Researcher: The target is translation initiation factor IF-3 from Plasmodium, possibly a single domain of it.

Target sequence: MKQLKMKSENKTVKQLRITPRIGANDLLIKINSAKQFLIGRHRVKFILTLKGREYTNIENVKKIFNKISEELKPYGNSETMRHSGNVVSQLFNLKAKKKN

Starting nanobody, numbered sequentially: QVQLQESGGGLVQPGGSLRLSCAASGRTISTYLSSWFRQAPGKEREFVAVALPRSGRTFYADSVQGRFTVSRDDAKNTVYLQMNSLKPEDTAVYYCAIYDLNGSGFLKSYWGQGTQVTVSA

A model of the two together, with the target as the first chain:
């Protein structure tokens, strides 16, 4: 079944999964991917799943999302962080294009 | 705004017990994630215990598992840390922290000023 390209491309949210244990280099790679997706006019959602004892790492989870937010601030508008079950996520919406 | 006040610290002999309290004011904390941390002189702050809102599930650092119990009294807006079988290695300033799991882009946390626990012969 053929989809309309414009409709499919404009409605795609790119999901980036991370763990509480993600290393600094790997986090930067994910952030750079997110920047490219936002430049390409895709919304981006970071998803982190806390399993059992991973709640002991809540301060590191906070640091990870703070870093993501700071790095993406020029590229997208963050929505309220969500905690649902054991999943923490944050959606970054597109910014309006700059006027000429 | 939330203010947290820890109490119950002091000097205790090895094998003794202490109960720390963290009284919250300014807002109800029953929906917050509650946690205890500690920091010994010259060391990084380290995790001790966490209590999840609603479910009441608790998790502990390996070094305190089986000896410490975190609990909540929502009617008193207070979090507790029962510390049993204390060891000299437990000597630290203990901090209460709570986390608002709904925030605009960042997890908001609130911290108390700390209470000193000293375990020595």
């Amino acid at each position: 079944m053929k989809q309309l390209k414009m409709k499919s491309e404009n409605k795609t949210v790119k999901q980036l999964r991370i763990t509480p244990r993600i290393g600094a280099n790997d986090l930067l790679i994910k952030i750079n991917s997110a920047k490219q997706f936002l430049i390409g006019r895709h919304r981006v959602k970071f998803i982190l799943t806390l399993k059992g004892r991973e709640y002991t790492n809540i301060e590191n989870v906070k640091k990870i999302f703070n870093k993501i937010s700071e790095e993406l601030k020029p590229y997208g508008n963050s929505e309220t962080m969500r905690h649902s079950g054991n999943v923490v996520s944050q959606l970054f919406n597109l910014k309006a294009k700059k006027k000429n | 705004q939330v203010q947290l006040q820890e109490s119950g610290g002091g000097l205790v002999q090895p094998g003794g017990s202490l109960r720390l309290s963290c009284a919250a004011s300014g807002r109800t904390i029953s929906t917050y994630l509650s946690s205890w941390f500690r920091q010994a002189p010259g060391k990084e702050r380290e995790f001790v215990a966490v209590a999840l809102p609603r479910s009441g599930r608790t998790f502990y650092a390996d070094s305190v598992q089986g000896r410490f119990t975190v609990s909540r009294d929502d009617a008193k807006n207070t979090v507790y840390l029962q510390m049993n079988s204390l060891k000299p290695e437990d000597t630290a300033v203990y901090y209460c922290a709570i986390y608002d799991l709904n925030g605009s882009g960042f997890l908001k946390s609130y911290w108390g000023q700390g209470t000193q626990v000293t375990v020595s012969a």

Modeller: Every structure and outcome here is a computed prediction, untested by experiment.

Researcher: What does S109→M do in the binder's CDR3?

Modeller: It ranks far worse than the starting design. S109 hydrogen-bonds to target K62, whereas the methionine variant has no reliable pose. The longer, nonpolar side chain may fit poorly beside that lysine.

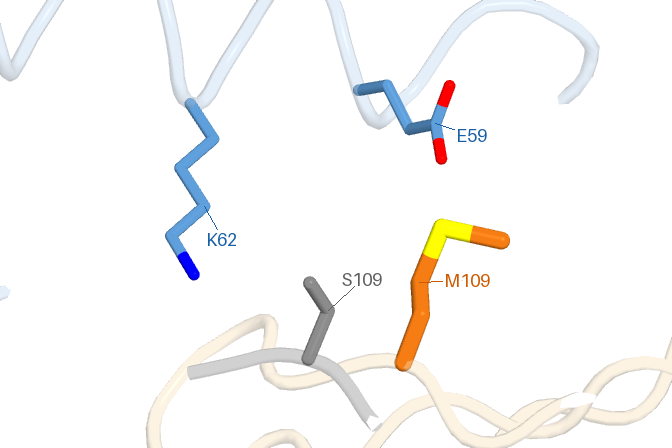
S109→M near target E59 and K62, with the old side chain gray, the new one orange and target residues blue. In every panel, a dashed line is a polar contact in that particular model; the text counts only contacts that most of the models share.

Researcher: And F59→R, in CDR2?

Modeller: The modelled interaction gets much weaker. Binder F59 lies against target G52, R53 and Y55, and with arginine no convincing complex emerges. Replacing an aromatic ring with a positive charge beside R53 is a plausible cause.

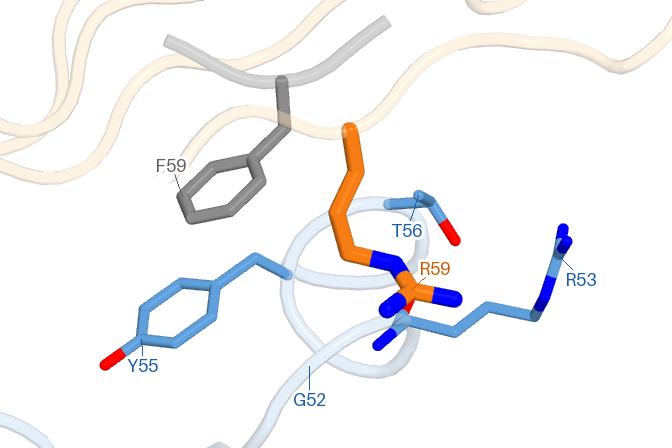
F59→R beside target G52, R53, Y55 and T56.

Researcher: How does L52→F fare, also in CDR2?

Modeller: It ranks worse. Leucine and phenylalanine both pack against target Y55, so the contacts don't explain the drop. The larger, rigid ring may simply fit less comfortably.

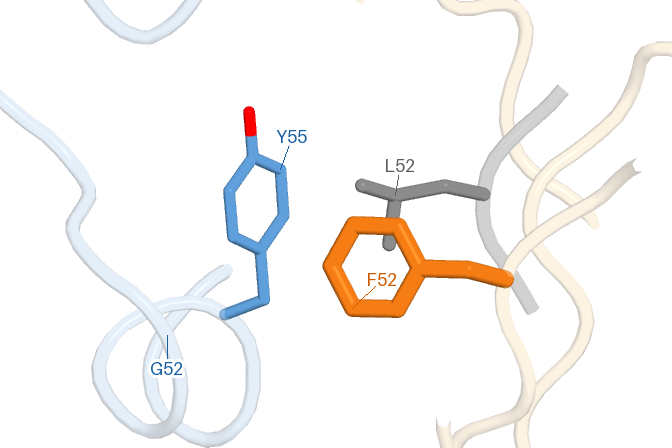
L52→F with target G52 and Y55.

Researcher: What about N102→H/G105→T in CDR3?

Modeller: This variant is expected to be a much stronger binder and becomes the incumbent. Binder N102 grazes target T80, M81 and R82, and histidine still brushes T80 and M81. G105 skims those same two residues, while threonine makes no lasting contact.

The gains lie nearby: binder S104's backbone hydrogen-bonds to target Q90, and binder F106 gives up target N66 and gains V88. I infer a better-seated loop, perhaps because threonine restricts the backbone more than glycine, but neither substitution can be credited alone.

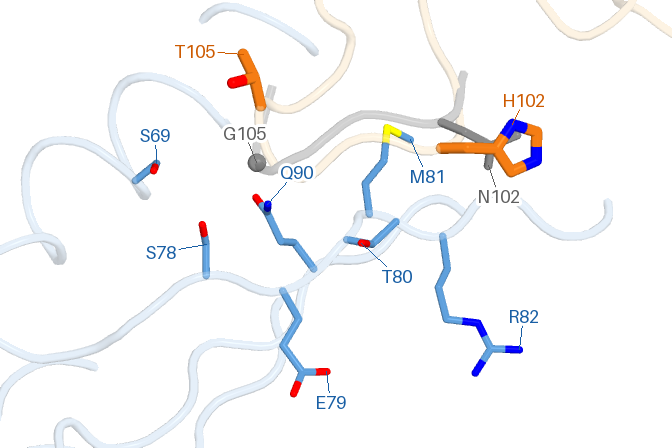
N102→H/G105→T with target S78 through R82 and Q90.

Researcher: With that pair carried forward, what does R57→L do in CDR2?

Modeller: The variant ranks far below the incumbent. Neither side chain holds a steady target contact, yet CDR3 changes. The backbone bond between binder G103 and target M81 disappears, as does S104's bond to target Q90, and binder F106 trades target F65 for H83. Those losses could account for the result, though the link to position 57 is unclear.

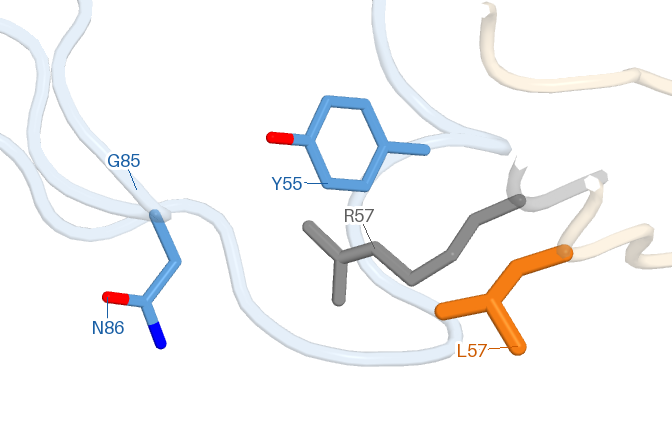
R57→L near target Y55, G85 and N86.

Researcher: And Y99→K in CDR3?

Modeller: A much weaker binder is expected, and its placement is uncertain. Binder Y99 packs against target I58 and E59 and hydrogen-bonds to E59. Lysine could in principle pair with the glutamate, but charge apparently cannot replace a broad ring with a polar tip.

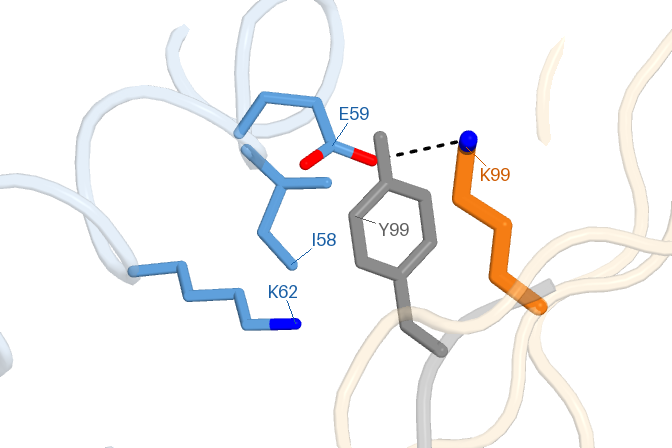
Y99→K facing target I58, E59 and K62.

Researcher: What happens with V50→I/S104→G, spanning CDR2 and CDR3?

Modeller: The modelled interaction weakens sharply. Isoleucine keeps valine's contact with target Y55 and adds I58, while binder L33 shifts from Y55 to I58. Glycine loses serine's backbone bond to target Q90 and only grazes T80. Extra loop flexibility might be responsible, although the two substitutions aren't separated.

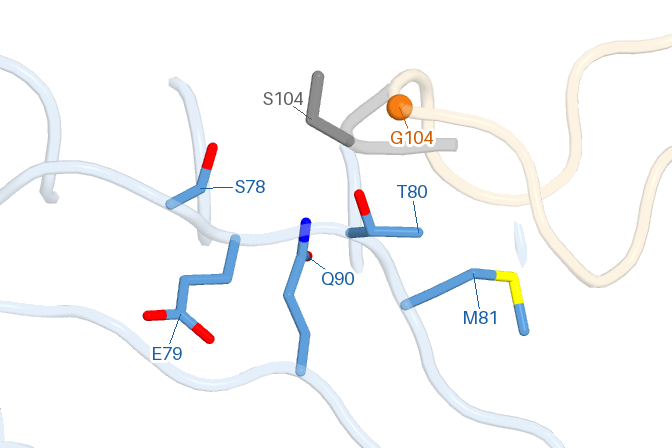
S104→G with target S78 through M81 and Q90.

Researcher: How about L52→N/R57→S, both in CDR2?

Modeller: That pair ranks far worse. Polar asparagine hardly reaches target Y55, which leucine packs against, and position 57 still has no steady partner. Binder F59 also leaves Y55, and CDR3 loses its backbone bonds to target M81 and Q90. Fresh packing, from binder L33 onto target I58 and binder V50 and F59 onto target T56, apparently doesn't compensate.

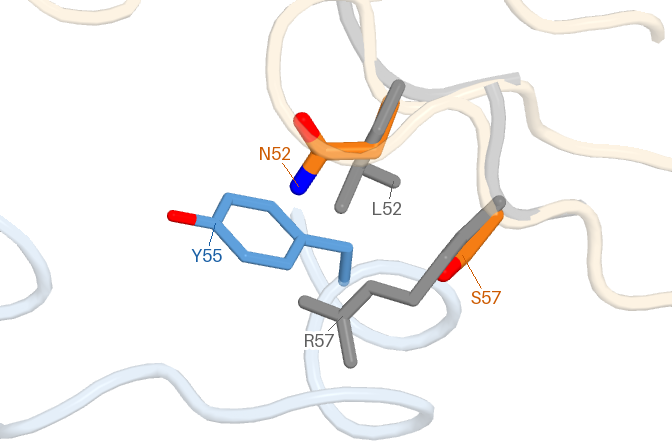
L52→N/R57→S near target Y55, with the old binder laid onto the new pose.

Researcher: What of F59→W/S109→P?

Modeller: It is expected to be a far weaker binder. Tryptophan retains the packing on target G52, R53 and Y55 and adds a hydrogen bond to G52's backbone. Binder S109 only brushes target E59 and K62 in the incumbent, and proline brushes just E59.

Meanwhile, CDR3's backbone bonds to target M81 and Q90 vanish, binder F106 swaps target F65 for H83, and binder L33 gains target I58. Either tryptophan's bulk or proline's constrained backbone could be disturbing the fit.

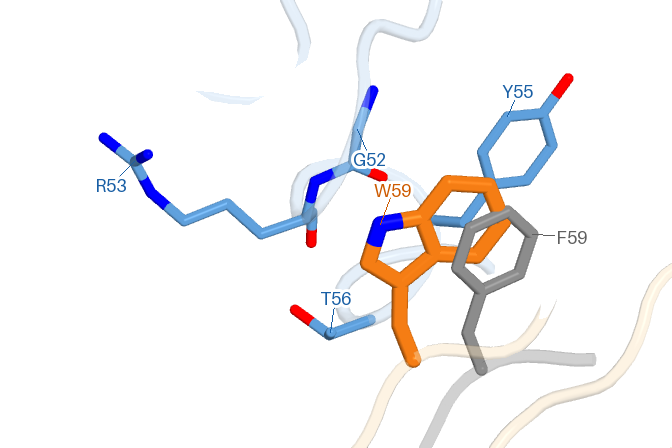
F59→W beside target G52, R53, Y55 and T56.

Researcher: And Y99→N/S104→W?

Modeller: The variant ranks much worse, with no dependable pose. Asparagine is probably too short to reproduce Y99's packing and hydrogen bonding at target I58 and E59. Tryptophan adds considerable bulk where serine's backbone meets target Q90. Either could be enough.

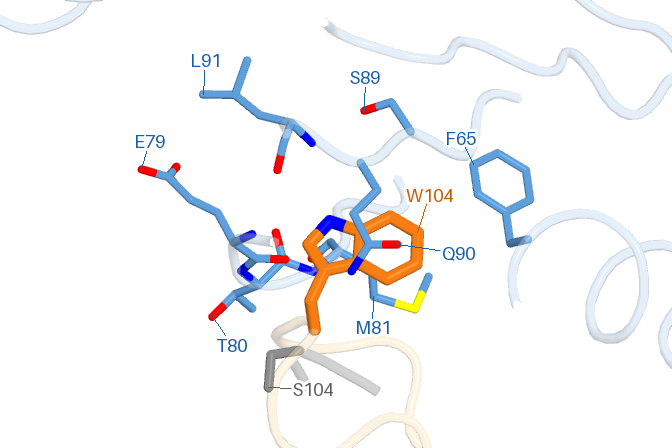
S104→W near target E79, T80, M81 and Q90, with the variant laid onto the earlier design's pose.

Researcher: What does L33→I/S109→D do, changing CDR1 and CDR3?

Modeller: The modelled interaction becomes much weaker. Isoleucine contacts target I58 instead of leucine's partner, Y55. Where serine makes only glancing contact, aspartate packs against target K62 but brings negative charge close to target E59. Binder L107 also loses its backbone bond to K62. Repulsion is a reasonable suspect, though the change at 33 may contribute.

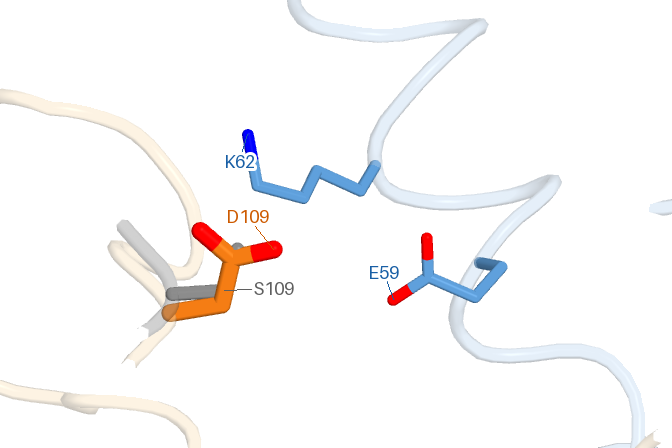
S109→D with target E59 and K62.

Researcher: How does T28→S/H102→S compare?

Modeller: It ranks far worse. Position 28, in CDR1, has no steady contact either way, and serine at 102 loses histidine's light touch on target T80 and M81. Binder L101 gains a backbone bond to target H83, and binder F106 packs there too. However, binder V50 and F59 release target Y55, and G103 loses its bond to target M81, suggesting that the binder sits differently.

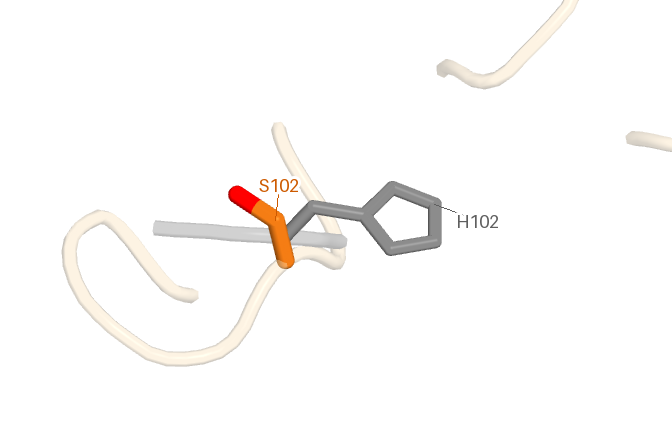
H102→S, with the old binder laid onto the new pose and no target residue close enough to draw.

Researcher: And L52→Y?

Modeller: We expect a much weaker binder. Leucine packs on target Y55, but tyrosine yields no trustworthy pose. Taken with the phenylalanine result, this suggests that a compact aliphatic side chain suits the site better than a ring.

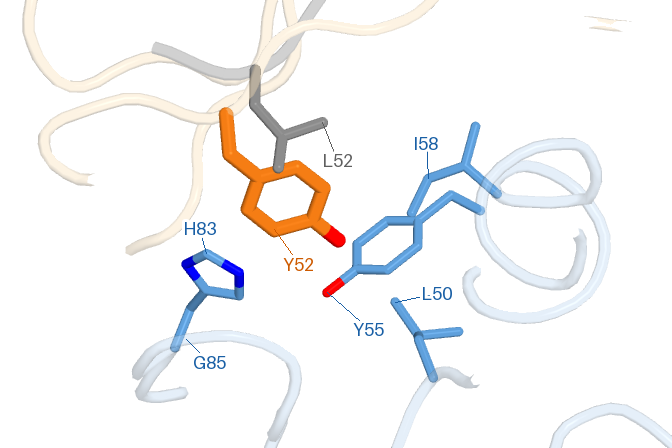
L52→Y among target L50, Y55, I58, H83 and G85.

Researcher: What about S104→T?

Modeller: The modelled interaction gets stronger, making this the incumbent. Threonine keeps serine's backbone bond to target Q90 and adds packing against target E79. Its extra methyl group probably supplies contact surface, and its branching may steady the loop.

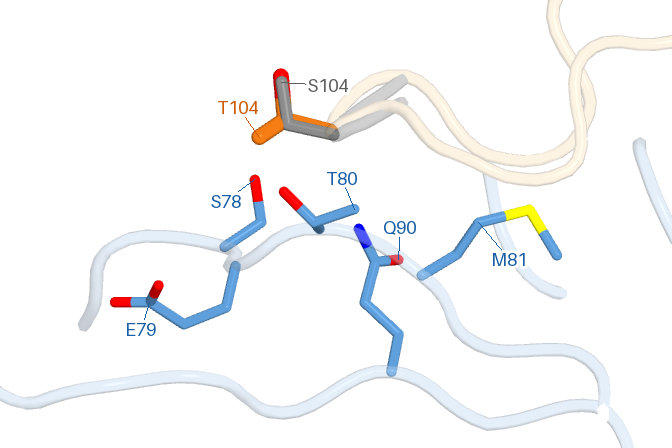
S104→T with target S78 through M81 and Q90.

Researcher: On that background, what does H102→S do alone?

Modeller: It ranks far worse. The faint contacts with target T80 and M81 go, binder T104 loses target E79 and Q90, and the incumbent's hydrogen bond from binder R57 to target N86 disappears. Binder S109 regains its bond to target K62, without rescuing the variant. Histidine therefore matters despite touching so little, perhaps by supporting the loop's shape.

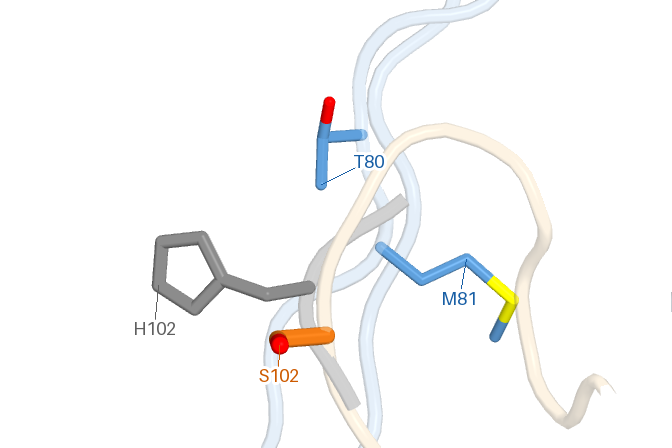
H102→S near target T80 and M81.

Researcher: And Y99→I/T104→Y?

Modeller: The variant is expected to be a far weaker binder, and no pose is convincing. Isoleucine cannot make tyrosine's side-chain hydrogen bond to target E59, and a ring at 104 may crowd the spot where threonine meets target E79 and Q90. Their individual effects remain unresolved.

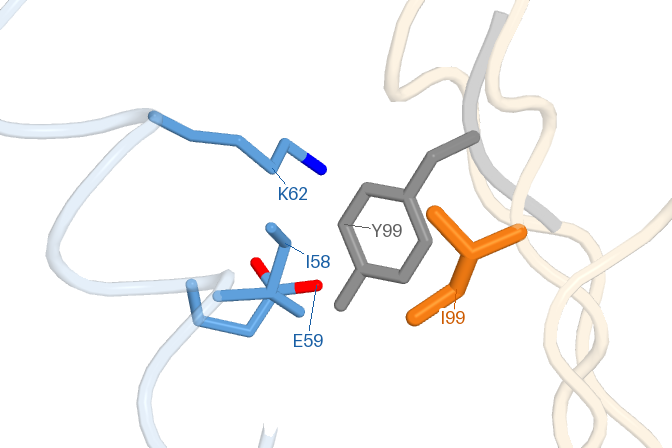
Y99→I facing target I58, E59 and K62.

Researcher: How does Y99→N/L101→T turn out?

Modeller: It also ranks far worse and lacks a reliable pose. It removes both the ring lying against target I58 and E59 and the leucine packing on target H83, leaving smaller, polar side chains. Every variant lacking Y99 ranks poorly, so this says little about L101 itself.

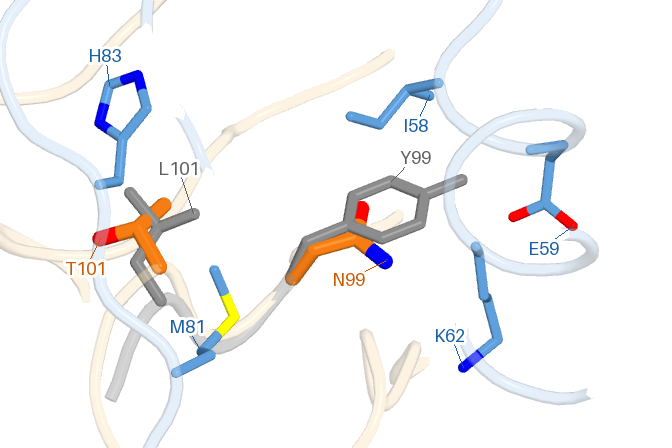
Y99→N/L101→T near target I58, E59, K62, M81 and H83, with the variant laid onto the earlier design's pose.

Researcher: What does F59→Y do?

Modeller: The modelled interaction is about unchanged, and the incumbent stays. Tyrosine preserves the packing on target G52, R53 and Y55, although binder R57 loses its bond to target N86. The ring seems to do the work, with no evident benefit from the hydroxyl.

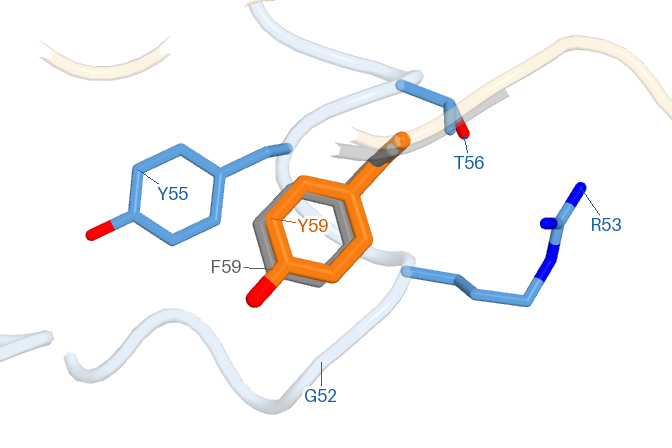
F59→Y beside target G52, R53, Y55 and T56.

Researcher: And F106→Y, in CDR3?

Modeller: It ranks far worse. Phenylalanine nestles against target V61, F65, M81, V88 and Q90. Tyrosine keeps F65 and M81 and picks up K62, but leaves the others. Binder T104 loses target E79 and Q90, and binder R57 loses target N86, while S109 bonds to target K62 again. This mostly hydrophobic patch probably accommodates a hydroxyl poorly, displacing the ring and its loop.

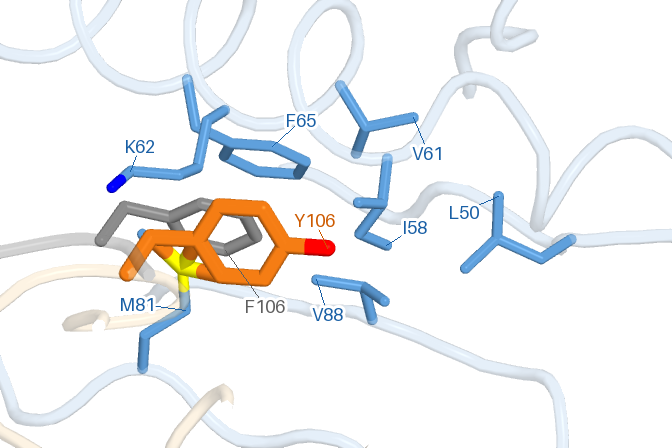
F106→Y among target V61, K62, F65, M81 and V88.

Researcher: Which design comes out best overall?

Modeller: The one carrying N102→H/S104→T/G105→T. It ranks far better than the start and has a confidently predicted interface.

Its sequence: QVQLQESGGGLVQPGGSLRLSCAASGRTISTYLSSWFRQAPGKEREFVAVALPRSGRTFYADSVQGRFTVSRDDAKNTVYLQMNSLKPEDTAVYYCAIYDLHGTTFLKSYWGQGTQVTVSA

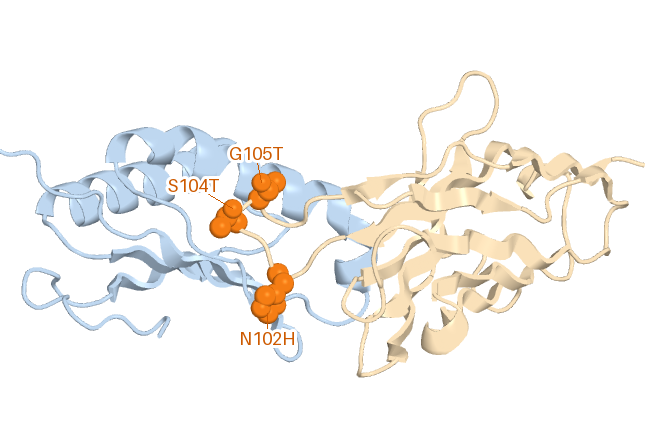
The final complex, with the target pale blue, the binder pale orange and side chains differing from the start as orange spheres.

Researcher: What does this target want from a binder?

Modeller: The predictions favor nonpolar packing around target Y55, supplied by binder L33, V50, L52 and either phenylalanine or tyrosine at 59. They favor tyrosine at binder 99, combining packing on target I58 with a hydrogen bond to E59.

The binder's framework contributes too, though no variant probes it. F37 meets target E59 and F47 meets T56, while Y60's backbone, D62 and Q65 make polar contacts with target R53.

Along the binder's CDR3, the predictions favor histidine at 102, a small threonine at 104 and phenylalanine at 106 for the hydrophobic patch. L101 rests on target H83, and L107 on target I58, V61, K62 and M81. The loop's backbone bonds to target K62, M81 and Q90 look worth preserving.

They disfavor rings at binder 52, arginine at 59, lysine at 99, methionine at 109 and a hydroxyl on the ring at 106. Negative charge near target E59 is also suspect. Even residues with little direct contact, such as binder R57 and H102, are best kept, since replacing them disrupts modelled contacts elsewhere.